# Side-chain choices for a minibinder against a Geobacteraceae PilZ domain protein

The surface covered by this minibinder was a largely hydrophobic patch of strands and adjoining loops on a PilZ domain protein from Geobacteraceae. The 68-residue binder lay across it using its second and third helices. All complexes described here were modelled, so both structures and binding outcomes are predictions rather than measurements.

Target sequence: MQNETCNYRDYFHAGQKARVEVSLPEDRVFNDGAIVTSVDDTEIRLRLFRERLPADVHLHQAPLVVRVGVSGNSYRCKGVVLGNLTEEELRVEFVDRVTPEDQREYFRLATEIPVILFNVTAGTAEESGSGGLRVASQDSLPRIVNISGGGLKTETEMAMTCDDIVYATFHLPLSEPKVVPVVAQVMHSETIKHGDGVIYSAGLRFMHINERDRDAIVRFVCNEEIKRIRVCRKDFYSLAGS

Starting binder: SPEEEVKELERKVKSGGTPKDFLIKAIDNMFHILASKIKKPKKGSPEGEKYRRLFFSVLRLIDELKKR

Modelled complex:
Amino acid sequence: MQNETCNYRDYFHAGQKARVEVSLPEDRVFNDGAIVTSVDDTEIRLRLFRERLPADVHLHQAPLVVRVGVSGNSYRCKGVVLGNLTEEELRVEFVDRVTPEDQREYFRLATEIPVILFNVTAGTAEESGSGGLRVASQDSLPRIVNISGGGLKTETEMAMTCDDIVYATFHLPLSEPKVVPVVAQVMHSETIKHGDGVIYSAGLRFMHINERDRDAIVRFVCNEEIKRIRVCRKDFYSLAGS
Amino acid sequence: SPEEEVKELERKVKSGGTPKDFLIKAIDNMFHILASKIKKPKKGSPEGEKYRRLFFSVLRLIDELKKR
Repeated sequence: MQNETCNYRDYFHAGQKARVEVSLPEDRVFNDGAIVTSVDDTEIRLRLFRERLPADVHLHQAPLVVRVGVSGNSYRCKGVVLGNLTEEELRVEFVDRVTPEDQREYFRLATEIPVILFNVTAGTAEESGSGGLRVASQDSLPRIVNISGGGLKTETEMAMTCDDIVYATFHLPLSEPKVVPVVAQVMHSETIKHGDGVIYSAGLRFMHINERDRDAIVRFVCNEEIKRIRVCRKDFYSLAGS
Repeated sequence: SPEEEVKELERKVKSGGTPKDFLIKAIDNMFHILASKIKKPKKGSPEGEKYRRLFFSVLRLIDELKKR
């Protein structure tokens, strides 16, 4: 199960700095920094920086998370301890795929932006109006329902599964519309009943976006929030003057 | 061909002789091309799987460029 679904060899390399978090009995947690000493087809080895493993050294199958930084992005992977070679060296088997951890916080804007979605993992595609000629319709799917500099949430008829890789393209509704292509990972997906059919509400985290495009999204979000504040103030003054 | 273009991008990324901004533009274009190519073949076909693998290879090139 693990080897066929795991992608850790693409992210972990010998000599890399890592952070290790091991779950212990009685809700205890062991934390340390580590160096990746080897990466094999079935396991990795870590040398801990500062802490010695607890005296109850029977850590076999203890759940753990390993975190690495690659080119300014954070990644994590869940695994289990296979054993230790020394007090400072762990053998680890990963049991899940590597997932990104975007630690930058970006403000989100609720919106309705048409989007073209291509699920690269599944080989499926969807674009606005694919179910008919509804170019001016505000109920068109697929659509972005919120957006930030770090990701977006979309509503779509296309199946979305956690960890799928999606190529998405949309126009930011600026005065001079800007095409933004992104590569994203599905972080979560919910099924919503919609009439006789099903739609998916999926959160996508950007794996790759051109930095100029990211800046444009951030500016768009900020500018739209300012507009909403001005509308709120106008409505308030209108009520107060009545 | 997409295969040859991806191999050339890999070579340029490894060599370090091509400006980073040009490589990022080429990679962005390759994502677009490969997505288009994956969509066309039948589900599960060898051709579709080839383009999907190339897409992931290009995605990893971004990580390689960021290390520089």

Each mutant was built on and compared with the current lead, initially the starting binder. All substitutions were in the binder, and all residues with three-digit numbers belong to the target.

## 1. Ile62Ala

The binder with Ile62Ala was predicted to bind more avidly than the starting design and became the current lead. This helix 3 position packed against target His208 before and after, while binder Lys66 gained a hydrogen bond to the backbone of target Met207. The smaller side chain may have let the helix settle more comfortably.

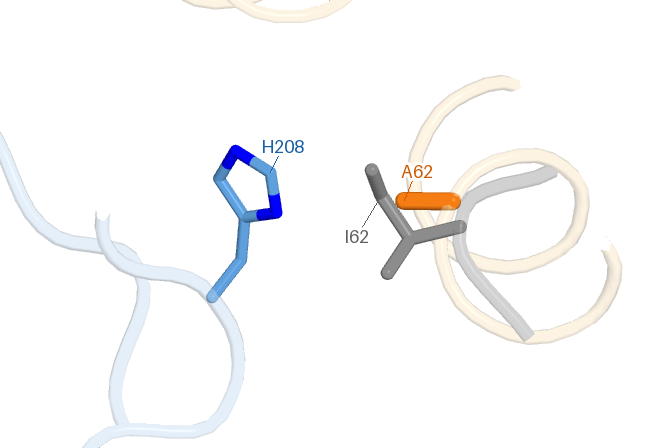
Ile62Ala beside target His208, with the old binder laid onto the new pose (old side chain gray, new orange, target residues blue). Here and below, any dashes link polar atoms that lie close in one sampled model; the text goes by what most predictions agree on, which may be fewer bonds.

## 2. Phe31Leu + Ile38Met

Bearing Phe31Leu + Ile38Met, the binder had about the same predicted affinity, so neither was kept. On helix 2, Phe31 had touched target Tyr167, Val183 and His208, whereas leucine reached only His208. Met38 retained the contact with target Phe118 and added Val120, so a loss and a gain may have cancelled.

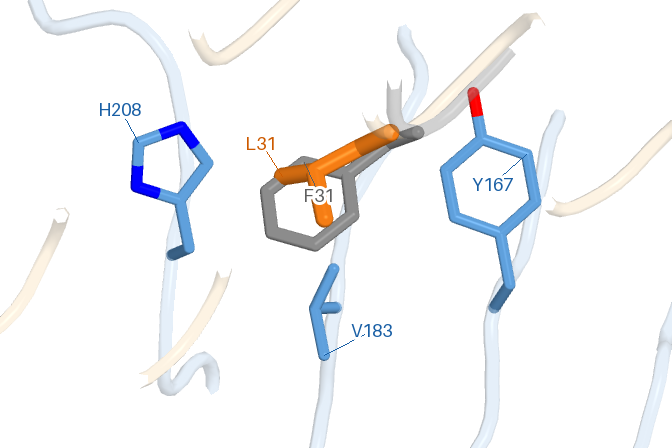
Phe31Leu with target Tyr167, Val183 and His208.

## 3. His32Phe + Phe56Ile

The prediction for His32Phe + Phe56Ile was essentially unchanged binding, and the current lead stayed. Position 32 on helix 2 only grazed target Tyr167 either way. On helix 3, Ile56 held target Ile165 but lost Val120. Binder Ile38 switched from Phe118 to Val120, perhaps compensating, and binder Asp28 lost its hydrogen bond to target Asn210.

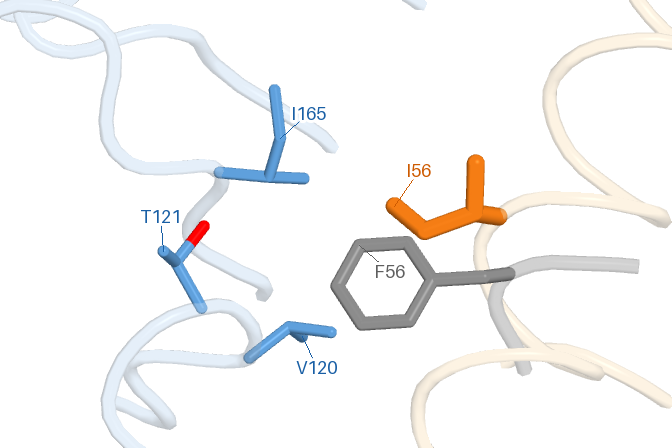
Phe56Ile with target Val120, Thr121 and Ile165.

## 4. Ala35Leu + Ile38Lys

With Ala35Leu + Ile38Lys, modelled binding dropped sharply, and this helix 2 pair was discarded. Ala35 had nestled against target Phe118 and Tyr167, but leucine kept only Tyr167. Binder position 38 and Lys39 also lost Phe118. Meanwhile, binder Phe55 traded Tyr167 for Ile165, and binder Arg52 gained a hydrogen bond to the Val120 backbone. Extra bulk, a charge beside a hydrophobic patch, or both probably pushed the helix off Phe118.

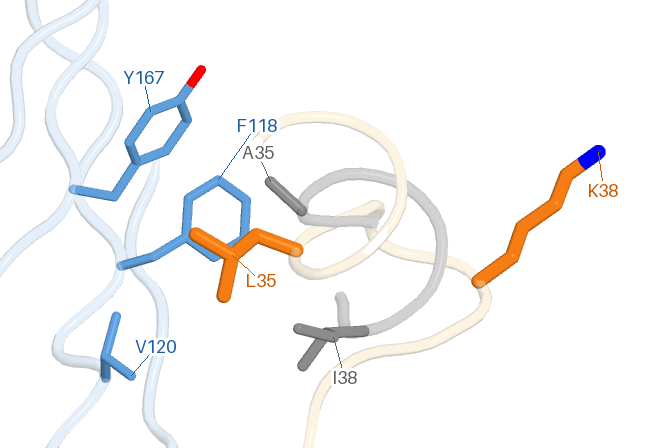
Ala35Leu + Ile38Lys with target Phe118, Val120 and Tyr167.

## 5. Asp28Ala

The Asp28Ala binder was expected to bind far less avidly than the current lead, so aspartate stayed. From helix 2, Asp28 had hydrogen-bonded to target His208 and Asn210, which alanine's methyl group cannot do. Binder Lys39 also lost Phe118 and binder Leu59 lost Val183, suggesting that this polar anchor helped position both helices.

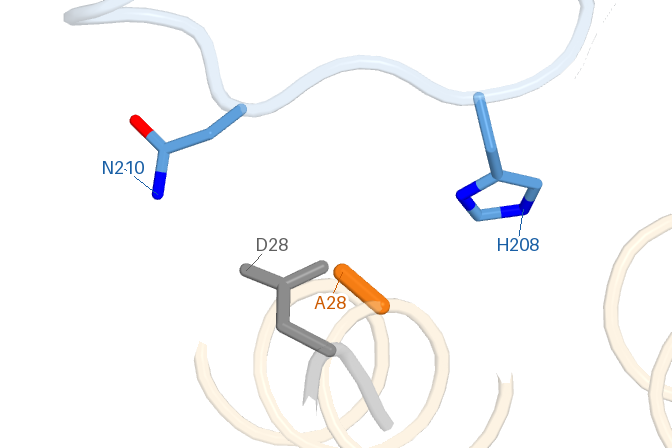
Asp28Ala with target His208 and Asn210.

## 6. Phe56Tyr

Carrying Phe56Tyr, the binder bound less strongly in the model and was set aside. Tyrosine kept target Ile165 and formed a hydrogen bond to Thr121, but the packing against Val120 disappeared, as did the bond from binder Asp28 to Asn210. The new hydrogen bond apparently did not repay those losses or the cost of taking a hydroxyl out of water.

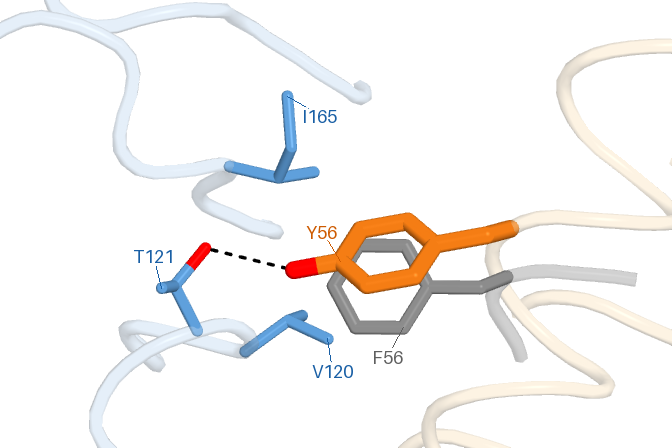
Phe56Tyr with target Val120, Thr121 and Ile165.

## 7. His32Tyr + Ile38Met

His32Tyr + Ile38Met was predicted to strengthen binding, and both joined Ala62 in the current lead. Tyr32, like histidine, merely brushed target Tyr167. The longer, flexible Met38 spanned target Phe118 and Val120, where isoleucine had reached only Phe118. That made methionine the likelier contributor, although neither substitution was tested alone.

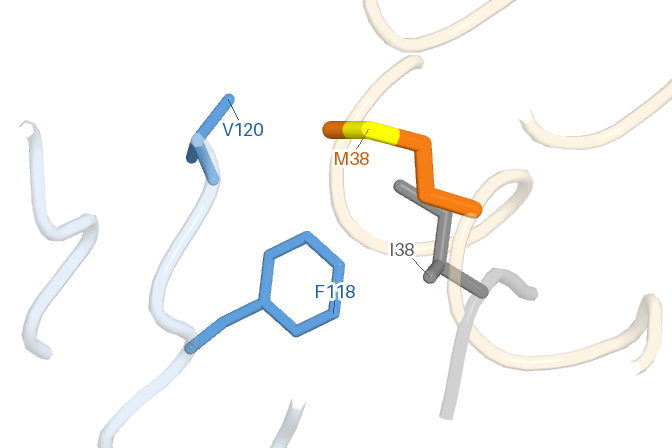
Ile38Met with target Phe118 and Val120.

## 8. Arg52His

When Arg52His was tried, computed binding fell steeply, and the current lead was retained. Both side chains rested against target Val120 from helix 3, so the contacts did not explain the result. Histidine is shorter and mostly uncharged, so reach or positive charge may have mattered.

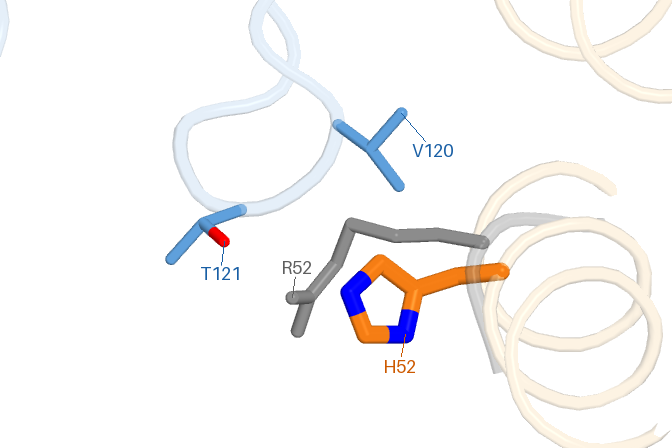
Arg52His with target Val120 and Thr121.

## 9. Phe31Tyr + Arg68Leu

The binder with Phe31Tyr + Arg68Leu was predicted to bind much less avidly and was dropped. It could not be placed reliably on the target, leaving its contacts unknown. Previously, Phe31 had sat against target Tyr167, Val183 and His208, and the terminal Arg68 had made a backbone hydrogen bond to target Ser71. A hydroxyl may have fitted poorly at position 31, but the two effects could not be separated.

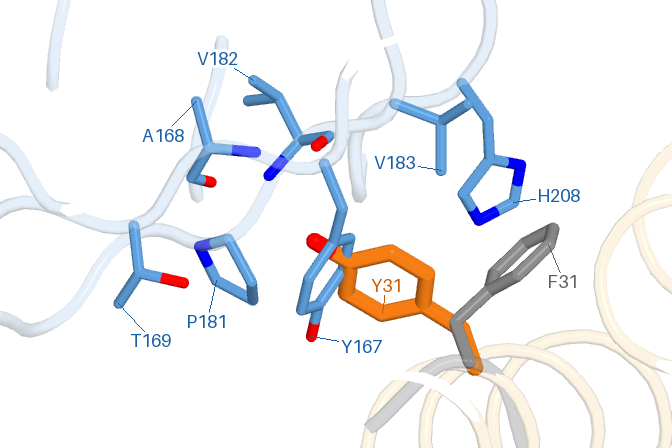
Phe31Tyr laid onto the earlier design's pose, with target residues including Tyr167, Val183 and His208.

## 10. Lys67Phe

Bearing Lys67Phe, the binder bound with roughly unchanged modelled strength, and lysine was kept. Near the end of helix 3, Lys67 had leaned on target Tyr11, while phenylalanine found no lasting partner. That contact probably contributed little.

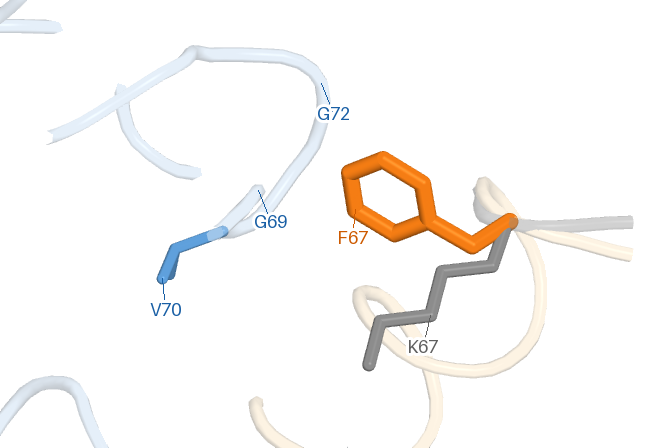
Lys67Phe with target Gly69, Val70 and Gly72, the old binder laid onto the new pose.

## 11. Phe31Met + Phe55Leu

The forecast for Phe31Met + Phe55Leu was greatly weakened binding, so the current lead stood. The two rings had converged on target Tyr167 and Val183 from different helices, with Phe31 also touching His208 and Phe55 touching Val120. The mutant gave no trustworthy binding orientation. Removing both rings plausibly dismantled the hydrophobic centre, though each one's share was unclear.

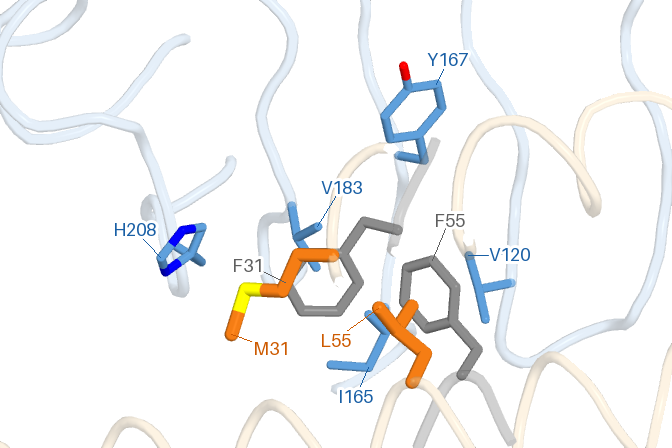
Phe31Met + Phe55Leu with target Val120, Ile165, Tyr167, Val183 and His208.

## 12. Lys43Gly

With Lys43Gly, predicted binding held about steady, and the substitution was not adopted. This loop lysine had lain against target Thr124, and glycine made no persistent contact, so the interaction appeared dispensable.

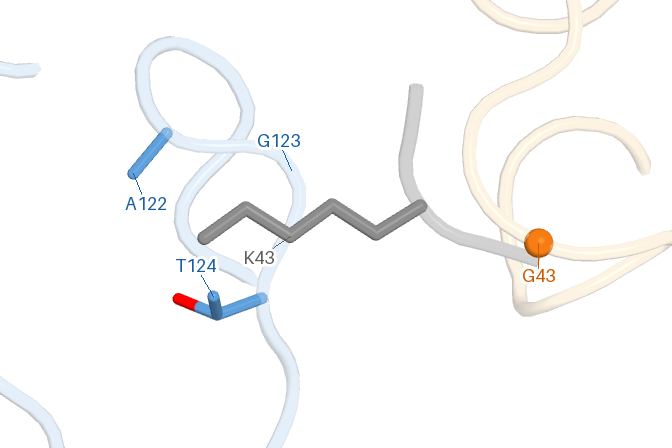
Lys43Gly with target Ala122, Gly123 and Thr124.

## 13. Phe56Leu + Ala62Leu

The Phe56Leu + Ala62Leu binder was expected to bind less avidly than the current lead and was not kept. Leu56 preserved the contacts with target Val120 and Ile165. Leu62 pressed on target His208, which alanine had only skimmed in the current lead, and binder Asp28 gained packing there too. The contacts alone did not explain the decline. A penalty for bulk at position 62 would agree with the first mutant, but losing the ring at 56 could also have contributed.

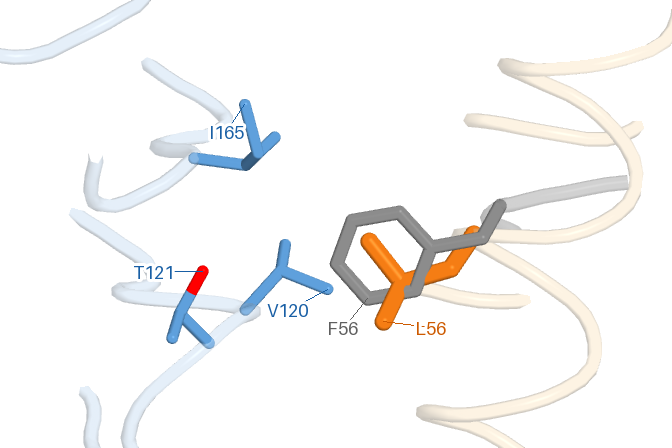
Phe56Leu with target Val120, Thr121 and Ile165.

## 14. Pro41Thr + Arg52Lys

Carrying Pro41Thr + Arg52Lys, the binder bound more strongly in the model and became the current lead. Loop position 41 had no stable target contact either way. Lys52 kept Val120 and added both packing against target Thr121 and a hydrogen bond to its backbone. Binder Ala35 and Ala62 also gained packing against Phe118 and His208, respectively. Lysine may have suited this target loop better while preserving the charge, though an indirect effect of Thr41 remained possible.

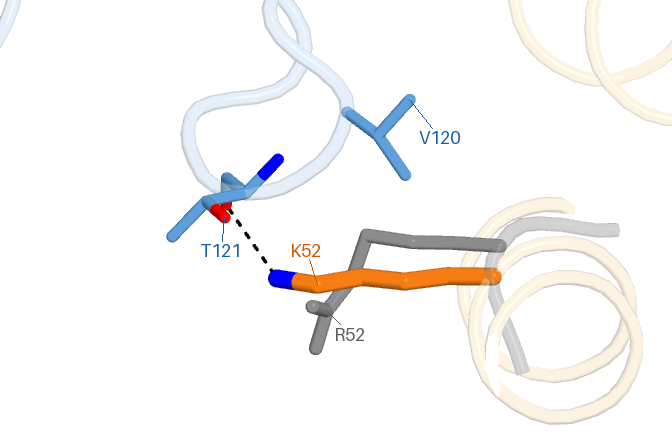
Arg52Lys with target Val120 and Thr121.

## 15. Met38Phe + Lys66Arg

Met38Phe + Lys66Arg was predicted to leave binding about the same, and neither was carried forward. Phe38 kept target Phe118 and Val120 and added Gly123. On helix 3, Arg66 hydrogen-bonded to the backbone of target Met207, which lysine had only grazed in the current lead. Binder Lys52 lost Val120, possibly offsetting those gains.

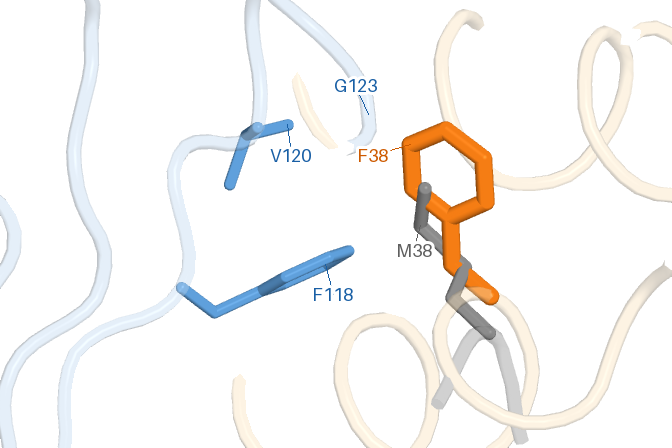
Met38Phe with target Phe118, Val120 and Gly123.

## What this target wanted from a binder

The best design was mutant 14, combining His32Tyr + Ile38Met + Pro41Thr + Arg52Lys + Ile62Ala. Its predicted binding was far better than that of the starting binder, and its interface was modelled with confidence.

Final binder: SPEEEVKELERKVKSGGTPKDFLIKAIDNMFYILASKMKKTKKGSPEGEKYKRLFFSVLRLADELKKR

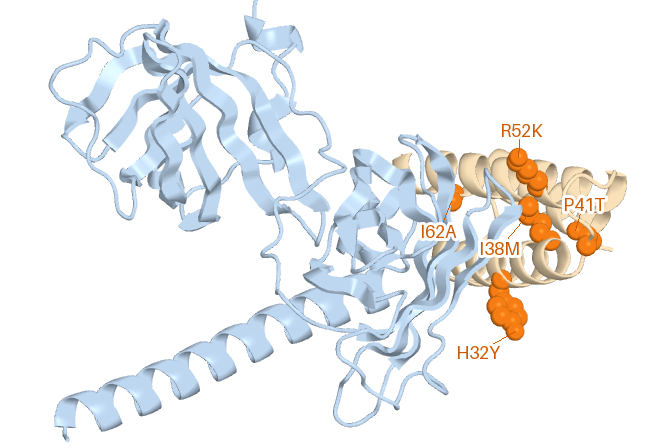
The final complex, with the target pale blue, the binder pale orange and side chains differing from the start as orange spheres.

The predictions favored a hydrophobic centre, with binder Phe31 and Phe55 on target Tyr167 and Val183, binder Phe56 on Val120 and Ile165, and binder Leu59, which was never varied, on Val183 and Met207. Around target Phe118, they favored a small Ala35 and a long hydrophobic residue at 38, alongside Lys39. At the edges, they preferred Asp28 bonding to target His208 and Asn210, a small residue at 62 beside His208, and lysine at 52 reaching the Thr121 backbone.

Binder positions 43 and 67 tolerated the substitutions tried. The predictions argued against removing the Asp28 carboxylate, placing histidine at 52 or adding a hydroxyl at 56. On the evidence of paired substitutions only, they also disfavored tyrosine at 31, bulk at 35 together with charge at 38, and replacing both central aromatic rings at once.